The target is a VapC family toxin from a type II toxin-antitoxin system of Acidimicrobiia.

Target sequence: MLYLDTSAFLKLIVDEAHSPDLRRALSGLTPWSSVLLDVEAHRAGRRLGLDAWDVAEALDAVSLISPSESTFATARTLGPDTLRTLDALHLATALELGADLEAVVAYDRRLAQGCDETDIAVVTPGRTERWWRS

Starting binder sequence: GKEVSEEEKERAKELKEELIKAVDSGYGLDPQHVISKFYRDTARILFDDKEEAEELASKIFEKLPIPKDLPLTSEEVKEIIESFDYEEFLNQ

The predicted pose of the binder on its target:
């Protein structure tokens, strides 16, 4: 299973660098995320002038997990102290997939670094491997 | 009301089965999102036009027996999805 944060999700609804690579990587798959994505995506969509129905349609293609109390507890201490709160919540939610998690899709350097430092596999369709280390 | 083609009936049945299977996966899918996906995807199956689909989705939502007090349980979601009759709803 592949887990998306907001930055990766937005490439599915706004044509950006690497959007075709991401769509190809997700072809035939249902991506996963947190209900946090629902809030983040609608707020980003408003800033971008997107129709709420179109944002909802894109979100409907994603399986959204509701963080549990243990997810929040994990997020309190997950990763380096520079990991942002919302990124920590996303990674803690991704860990709920257990062994079925293949990778987190990350286009944000800070998120990719957080994954690397917590031994969570990272993929960035269209970018070179370990691009966040340079 | 709108007549539902046999193709639309089959796609709607597949949607129900897919959503129930996803809930049964045990990964902690958000019950409210599953319900929202159900009524929006149902509307998209029945109408290609965005405005008509959006209007139908709202009408489906109003008819679903969703408890007013959250949280909605996974079992309640499956019961709601399984019990919804597209043809009965559209004939009103």
């Amino acid at each position: 299973m592949l887990y998306l944060d907001t930055s990766a999700f937005l490439k599915l609804i706004v044509d950006e660098a690497h959007s075709p690579d991401l769509r190809r990587a997700l072809s035939g798959l249902t991506p996963w995320s947190s209900v946090l994505l629902d809030v983040e995506a609608h707020r980003a969509g408003r800033r971008l002038g997107l129709d709420a129905w179109d944002v909802a349609e894109a979100l409907d293609a994603v399986s959204l997990i509701s963080p549990s109390e243990s997810t929040f507890a994990t997020a309190r201490t997950l990763g380096p102290d520079t990991l942002r709160t919302l990124d920590a919540l996303h990674l803690a939610t991704a860990l709920e997939l257990g062994a079925d998690l293949e990778a987190v899709v990350a286009y944000d350097r800070r998120l990719a670094q957080g994954c690397d430092e917590t031994d969570i596999a990272v993929v960035t369709p269209g970018r070179t491997e370990r691009w966040w280390r340079s | 009301g709108k007549e539902v083609s046999e193709e639309e009936k089959e796609r709607a049945k597949e949607l129900k089965e897919e959503l129930i299977k996803a809930v049964d996966s045990g990964y902690g899918l958000d019950p409210q999102h599953v319900i929202s996906k159900f009524y929006r995807d149902t509307a998209r199956i029945l109408f290609d036009d965005k405005e008509e689909a959006e209007e139908l989705a709202s009408k489906i939502f109003e008819k679903l027996p969703i408890p007013k007090d959250l949280p909605l349980t996974s079992e309640e979601v499956k019961e709601i999805i399984e019990s919804f009759d597209y043809e009965e709803f559209l004939n009103q």

All structures here are computed, and every statement about binding rests on a prediction of the interface, not on a measurement.

The first candidate is R44N. In the starting design, Arg44 in the binder's second helix lies against the target's Trp53 and Glu57 and forms a salt bridge with its Asp60. The candidate ranks lower than the start. Asn44 makes only a hydrogen bond to Glu57, and a short, neutral side chain is probably a poor match for this acidic patch.

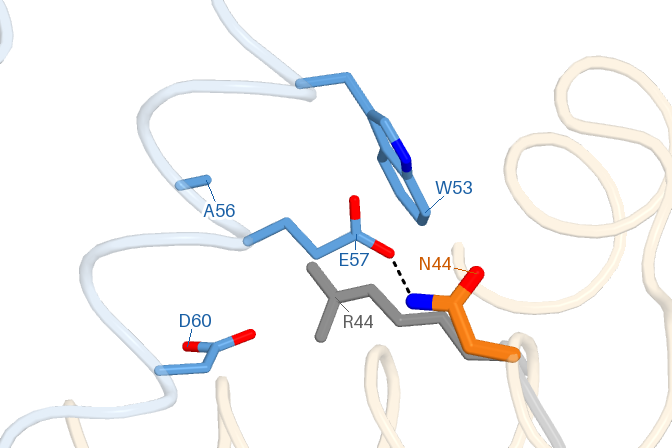
R44N beside target Trp53, Ala56, Glu57 and Asp60, with the old side chain in gray, the new one in orange and the target's residues in blue. In every panel, a dashed line is a polar contact in that particular model; a bond that most other predictions lack is treated as absent in the text.

R40E+D41Q alters the same helix. Binder Arg40 touches target Trp53 and Ala56 and pairs with Asp60, while binder Asp41 sits near that same negative charge. Predicted affinity falls sharply. The binder cannot be placed reliably, so there are no new contacts to read. Turning a salt bridge into a repulsion is a plausible cause, though the substitutions are not separated.

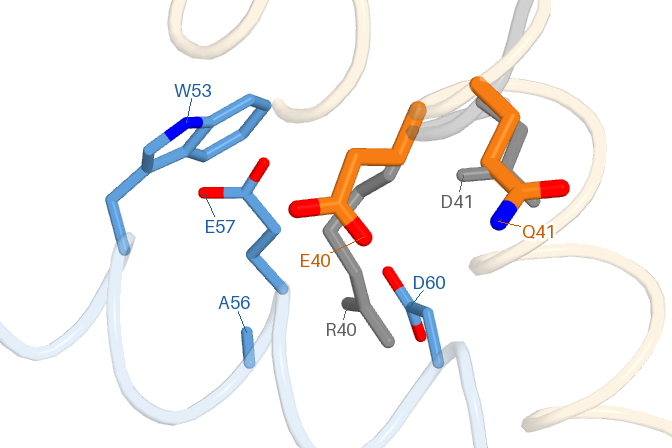
R40E+D41Q laid onto the earlier design's pose, near target Trp53, Ala56, Glu57 and Asp60.

A57L replaces an alanine in the binder's third helix that rests against target Trp53. The modelled interface deteriorates. Leu57 still touches the tryptophan, but binder Arg40 and Arg44 no longer do, which suggests that this particular side chain disturbs how its neighbors fit around the ring.

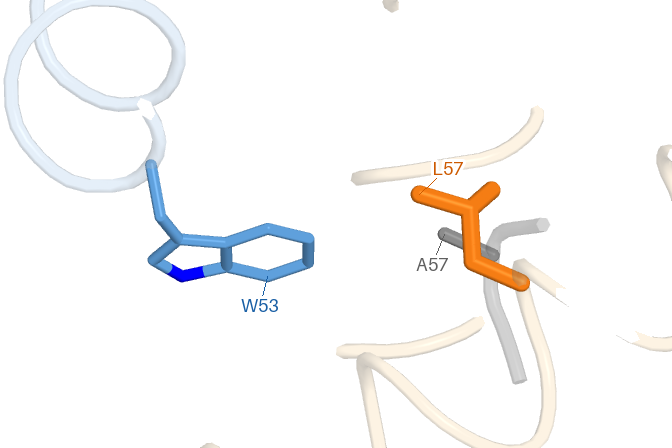
A57L next to target Trp53.

Next is G28N+E54K. Gly28, in a binder loop, shares a backbone hydrogen bond with target Ser66, and binder Glu54, in the third helix, leans on target Trp53. This candidate ranks higher and becomes the best design so far. Asn28 keeps the backbone bond and adds another to the Ser66 backbone, while Lys54 stays on Trp53. Binder Asp30 now hydrogen bonds to Ser66, and Arg44 leaves Trp53. The extra bonds may help, as may swapping an acid for a base near an acidic surface, but neither substitution can be credited alone.

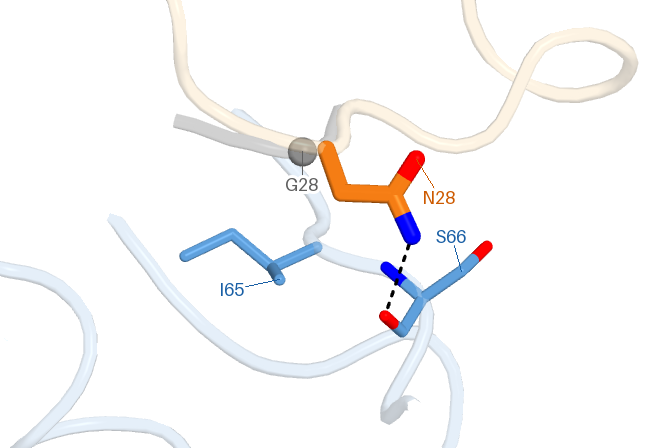
G28N with target Ile65 and Ser66.

D30F, made on this new background, changes a loop residue that touches target Val35, hydrogen bonds to Ser66 and pairs its backbone with that of target Leu64. It is expected to be a weaker binder. Phe30 keeps the backbone bond and touches both Val35 and Leu64, but the bond to Ser66 is gone and binder Leu29 loses target Ser63. The added hydrophobic contact apparently fails to repay those losses.

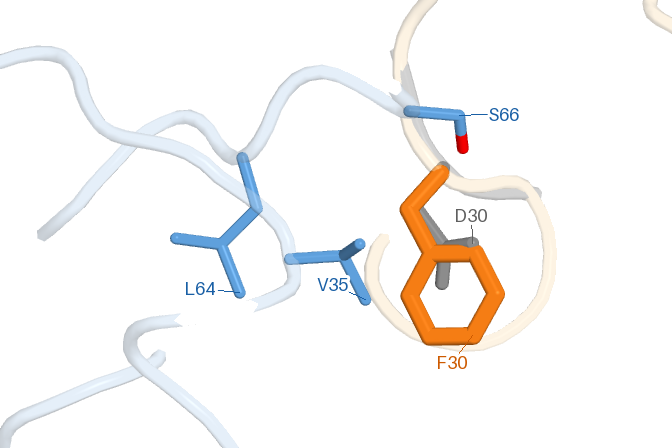
D30F among target Val35, Leu64 and Ser66.

In the best design so far, binder Arg44 lies along target Glu57 and forms its salt bridge there. With R44K, predicted affinity is about the same, and the arginine stays. Lys44 preserves the bridge and reaches Trp53, while binder Lys54 pairs with target Asp51. A long, positive side chain of either kind seems sufficient.

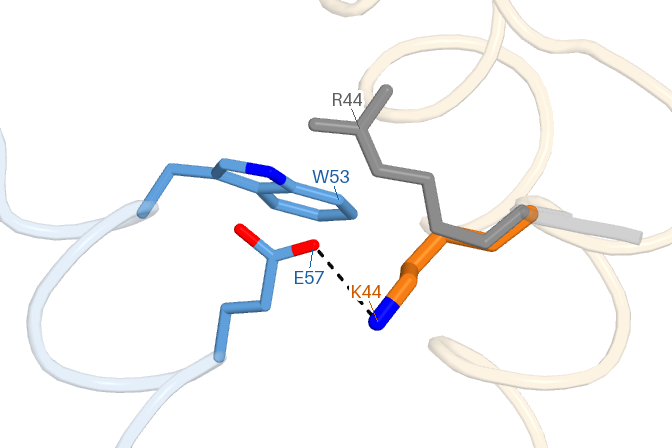
R44K with target Trp53 and Glu57.

R40V+K54L puts hydrophobic residues in place of binder Arg40, which meets target Trp53, Ala56 and Asp60, and binder Lys54, which touches Trp53. The candidate ranks far lower. No dependable binding arrangement emerges. Both severe losses so far remove Arg40, which makes it the likely cause, although each includes a second change.

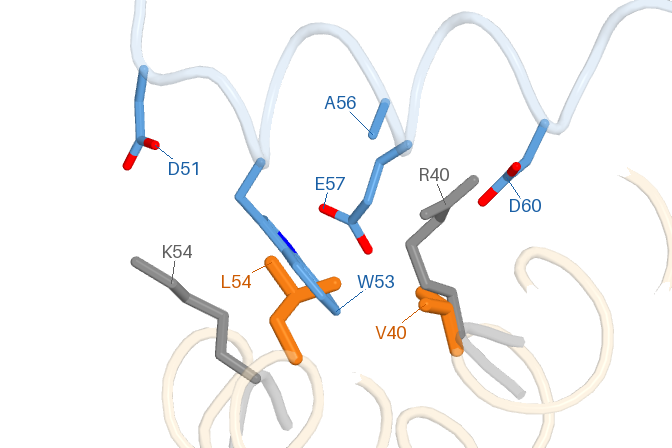
R40V+K54L laid onto the earlier design's pose, near target Asp51, Trp53, Ala56, Glu57 and Asp60.

N28L+A57Y replaces binder Asn28, with its two hydrogen bonds to target Ser66, and binder Ala57, beside target Trp53. The ranking is essentially unchanged, and neither substitution is kept. Leu28 retains only the backbone-to-backbone bond, Tyr57 contacts Trp53, and binder Lys54 gains a bridge to target Asp51. Opposing effects could be cancelling, but room for a tyrosine suggests that size alone does not explain the leucine result at position 57.

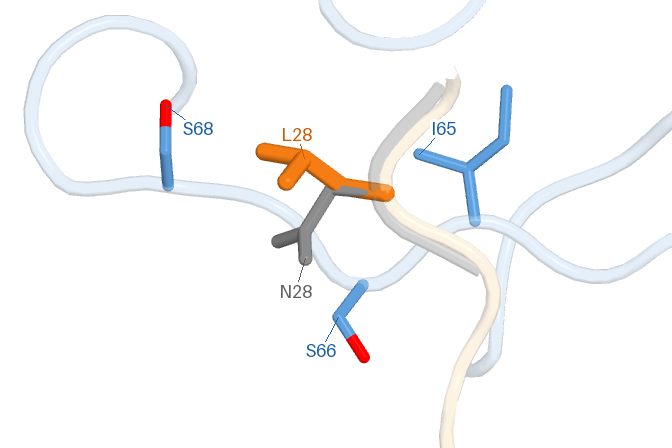
N28L near target Ile65, Ser66 and Ser68.

D41K reverses the charge of the binder aspartate that sits close to target Asp60. Predicted affinity rises, making this the best design so far. Lys41 rests against Asp60 without a clear salt bridge, so relief of repulsion is the likeliest explanation. Nearby, binder Lys37 gains a hydrogen bond to the backbone of target Val62, while binder His33 gives up its own bond there and its side-chain contact with Leu59.

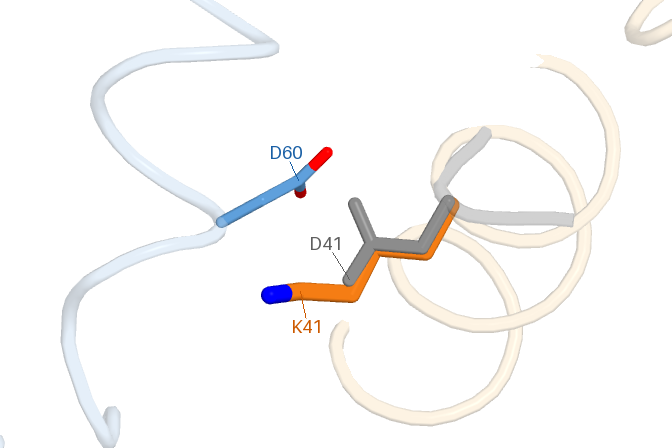
D41K facing target Asp60.

L64H concerns the binder's own Leu64, a loop residue with no consistent contact with the target. The modelled interface improves, and the substitution is carried forward. His64 makes no lasting contact either. A salt bridge appears between binder Lys54 and target Asp51, but it has also appeared in candidates that ranked no higher, so the contacts do not explain the gain.

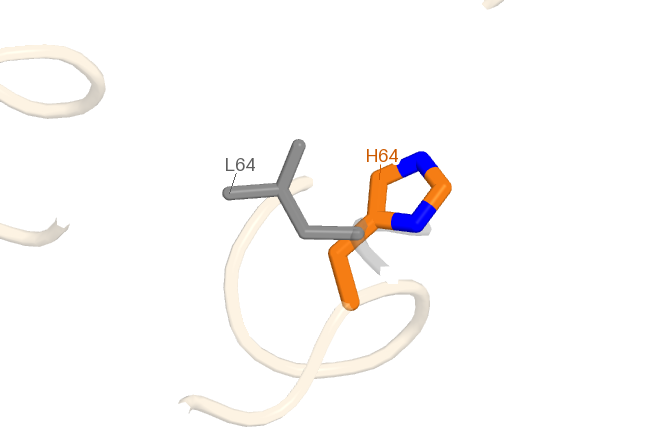
L64H, with no target residue close enough to be drawn.

Binder Leu29 lies in the loop against target Trp32 and Ser63, and L29K gives it a charge. The substitution is expected to hurt. Lys29 holds on to Trp32 but loses Ser63. Binder Lys37 also loses its bond to target Val62, and binder Glu51 comes near the like-charged target Asp51. A branched hydrophobic side chain probably seats the loop better on these strand residues.

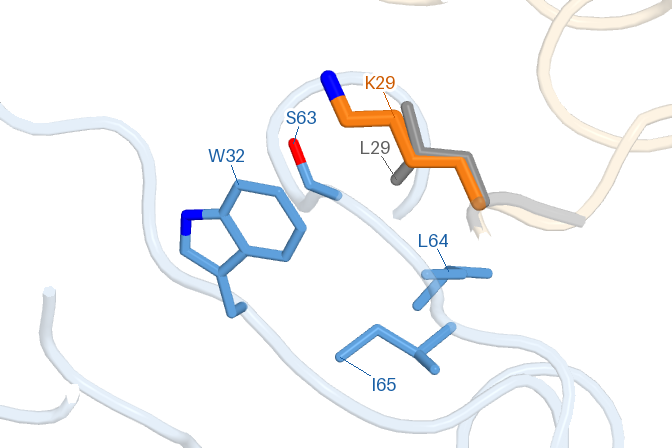
L29K with target Trp32, Ser63, Leu64 and Ile65.

R40L changes only binder Arg40, with its contacts to target Trp53 and Ala56 and its salt bridge to Asp60. This candidate is expected to be a much weaker binder. Leu40 touches Trp53 and Asp60 but cannot pair with the charge, and it misses Ala56. Binder His33 recovers its contacts with target Leu59 and Val62, evidently to little avail. This isolates Arg40 as important, probably because it offers both a long stem for the tryptophan and a positive tip for the aspartate.

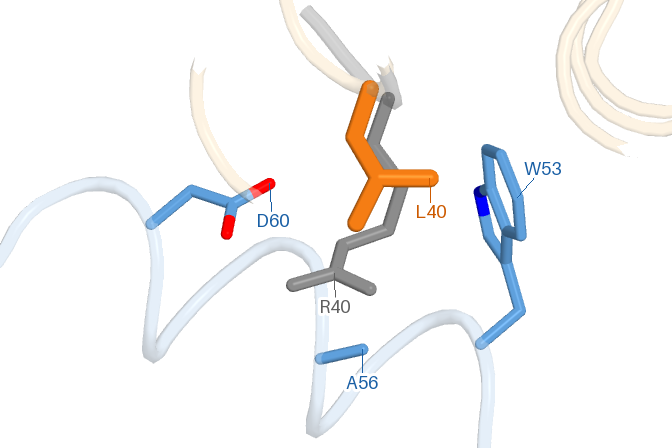
R40L among target Trp53, Ala56 and Asp60.

N28G restores the original glycine in place of binder Asn28, which bonds twice to target Ser66. Predicted affinity holds steady, and Asn28 remains in the design. Gly28 keeps the backbone-to-backbone bond, while binder Asp30 touches Ser66 without hydrogen bonding to it. The extra bonds therefore seem to add little here, which indirectly points to E54K as the source of the earlier joint gain.

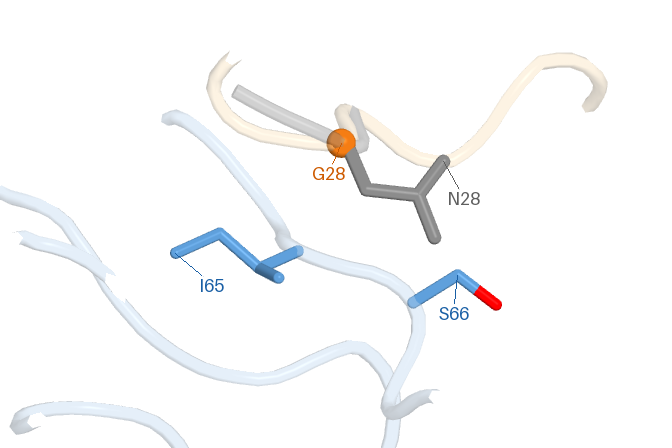
N28G with target Ile65 and Ser66.

K37L+R44N removes two positive charges from the binder's second helix. Lys37 touches target Asp60 and hydrogen bonds to the backbones of Asp60 and Val62, and Arg44 pairs with target Glu57. The modelled interface deteriorates. Leu37 merely touches Asp60, and Asn44 trades the salt bridge for a hydrogen bond. Binder His33 regains target Leu59 and Val62, and Arg40 settles against Asp60. Since R44N ranked lower by itself earlier, the cost of losing Lys37 is uncertain.

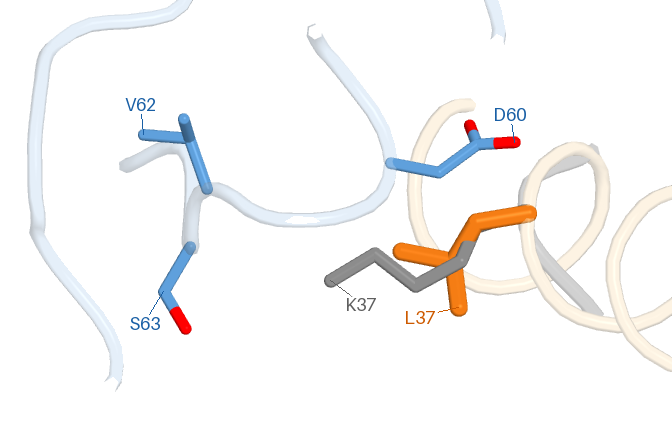
K37L near target Asp60, Val62 and Ser63.

Y27F strips the hydroxyl from binder Tyr27, a loop residue that nestles among target Met1, Trp32, Leu97 and Asp100 and hydrogen bonds to the last of these. The candidate ranks level with the best design so far and is not adopted. Phe27 keeps all four neighbors without the hydrogen bond, so the hydroxyl appears dispensable.

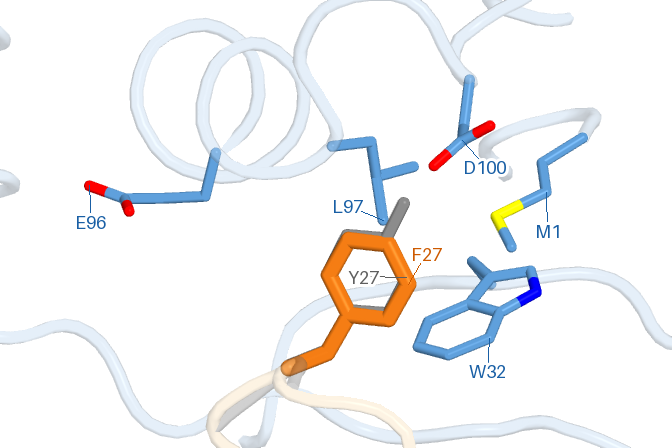
Y27F among target Met1, Trp32, Glu96, Leu97 and Asp100.

Y27R exchanges the same tyrosine, with its four neighbors and its bond to target Asp100, for a charged chain. It is expected neither to help nor to hurt, and Tyr27 stays. Arg27 loses target Met1 but touches Trp32, hydrogen bonds to the Leu97 backbone and forms a salt bridge with Asp100. Polar contacts seem to make up for the lost ring.

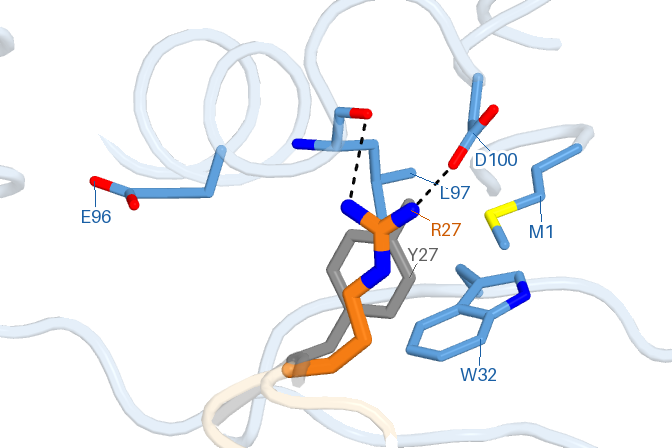
Y27R among target Met1, Trp32, Glu96, Leu97 and Asp100.

Binder Lys54 now touches target Trp53 and pairs with target Asp51. K54F leaves predicted affinity about where it was, so the lysine is retained. Phe54 keeps the Trp53 contact without the salt bridge. Either the ring compensates or the bridge is worth little.

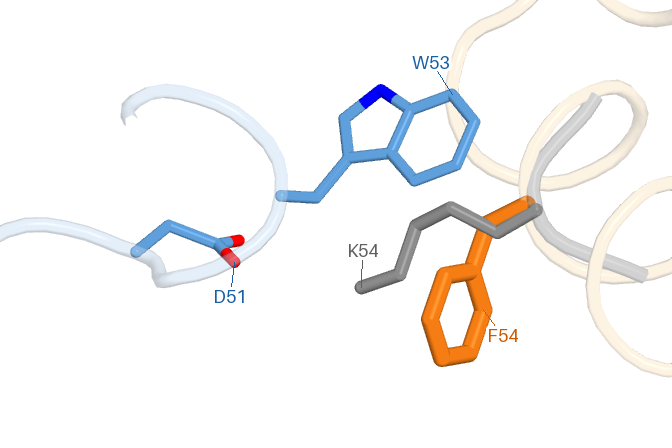
K54F with target Asp51 and Trp53.

K54S puts a small polar residue in place of that lysine, the partner of target Asp51 and Trp53. The ranking barely moves, and Lys54 again stays. Ser54 still touches Trp53, so neither bulk nor positive charge seems necessary. If E54K did help, it may have done so mainly by removing an acid.

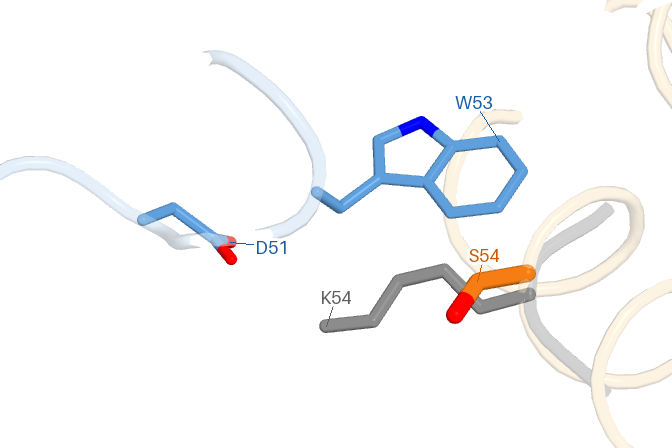
K54S with target Asp51 and Trp53.

R44E reverses the charge of binder Arg44, which lies against target Glu57 and pairs with it. Predicted affinity falls. Glu44 touches Trp53 and Glu57, but sets one negative charge beside another. Together with the asparagine and lysine results, this suggests that positive charge is what counts at position 44.

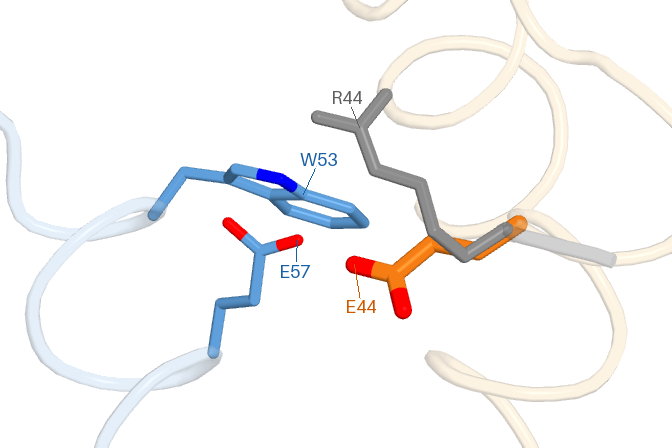
R44E with target Trp53 and Glu57.

The best design overall carries G28N+D41K+E54K+L64H. It ranks far higher than the start, and its interface is predicted with confidence.

Final binder sequence: GKEVSEEEKERAKELKEELIKAVDSGYNLDPQHVISKFYRKTARILFDDKEEAKELASKIFEKHPIPKDLPLTSEEVKEIIESFDYEEFLNQ

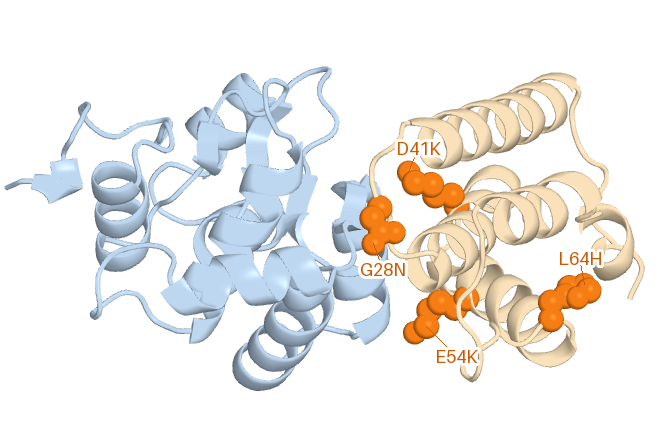
The final complex, with the target in pale blue, the binder in pale orange and the side chains that differ from the start as orange spheres.

The predictions favor a binder that presents long, positive side chains to the target's acidic helix around Trp53, Glu57 and Asp60. Binder Arg40 matters most among the positions tested, since every candidate without it fares far worse. Position 44 favors arginine or lysine, and position 41 favors lysine over aspartate. Binder Lys37, His33 and Lys50 also contact this region, though none is tested alone. Position 54 accepts lysine, phenylalanine or serine, and alanine is a safe choice at 57.

Along the target's strands, the predictions favor a binder loop with backbone hydrogen bonds to target Leu64 and Ser66, leucine at 29 and aspartate at 30. Position 28 is permissive, and position 27 takes an aromatic residue or arginine. Binder His64 is favored for reasons the contacts do not reveal. The things to avoid are acids facing target Glu57 or Asp60, a hydrophobic residue at binder position 40, a short neutral one at 44, lysine at 29, phenylalanine at 30 and leucine at 57.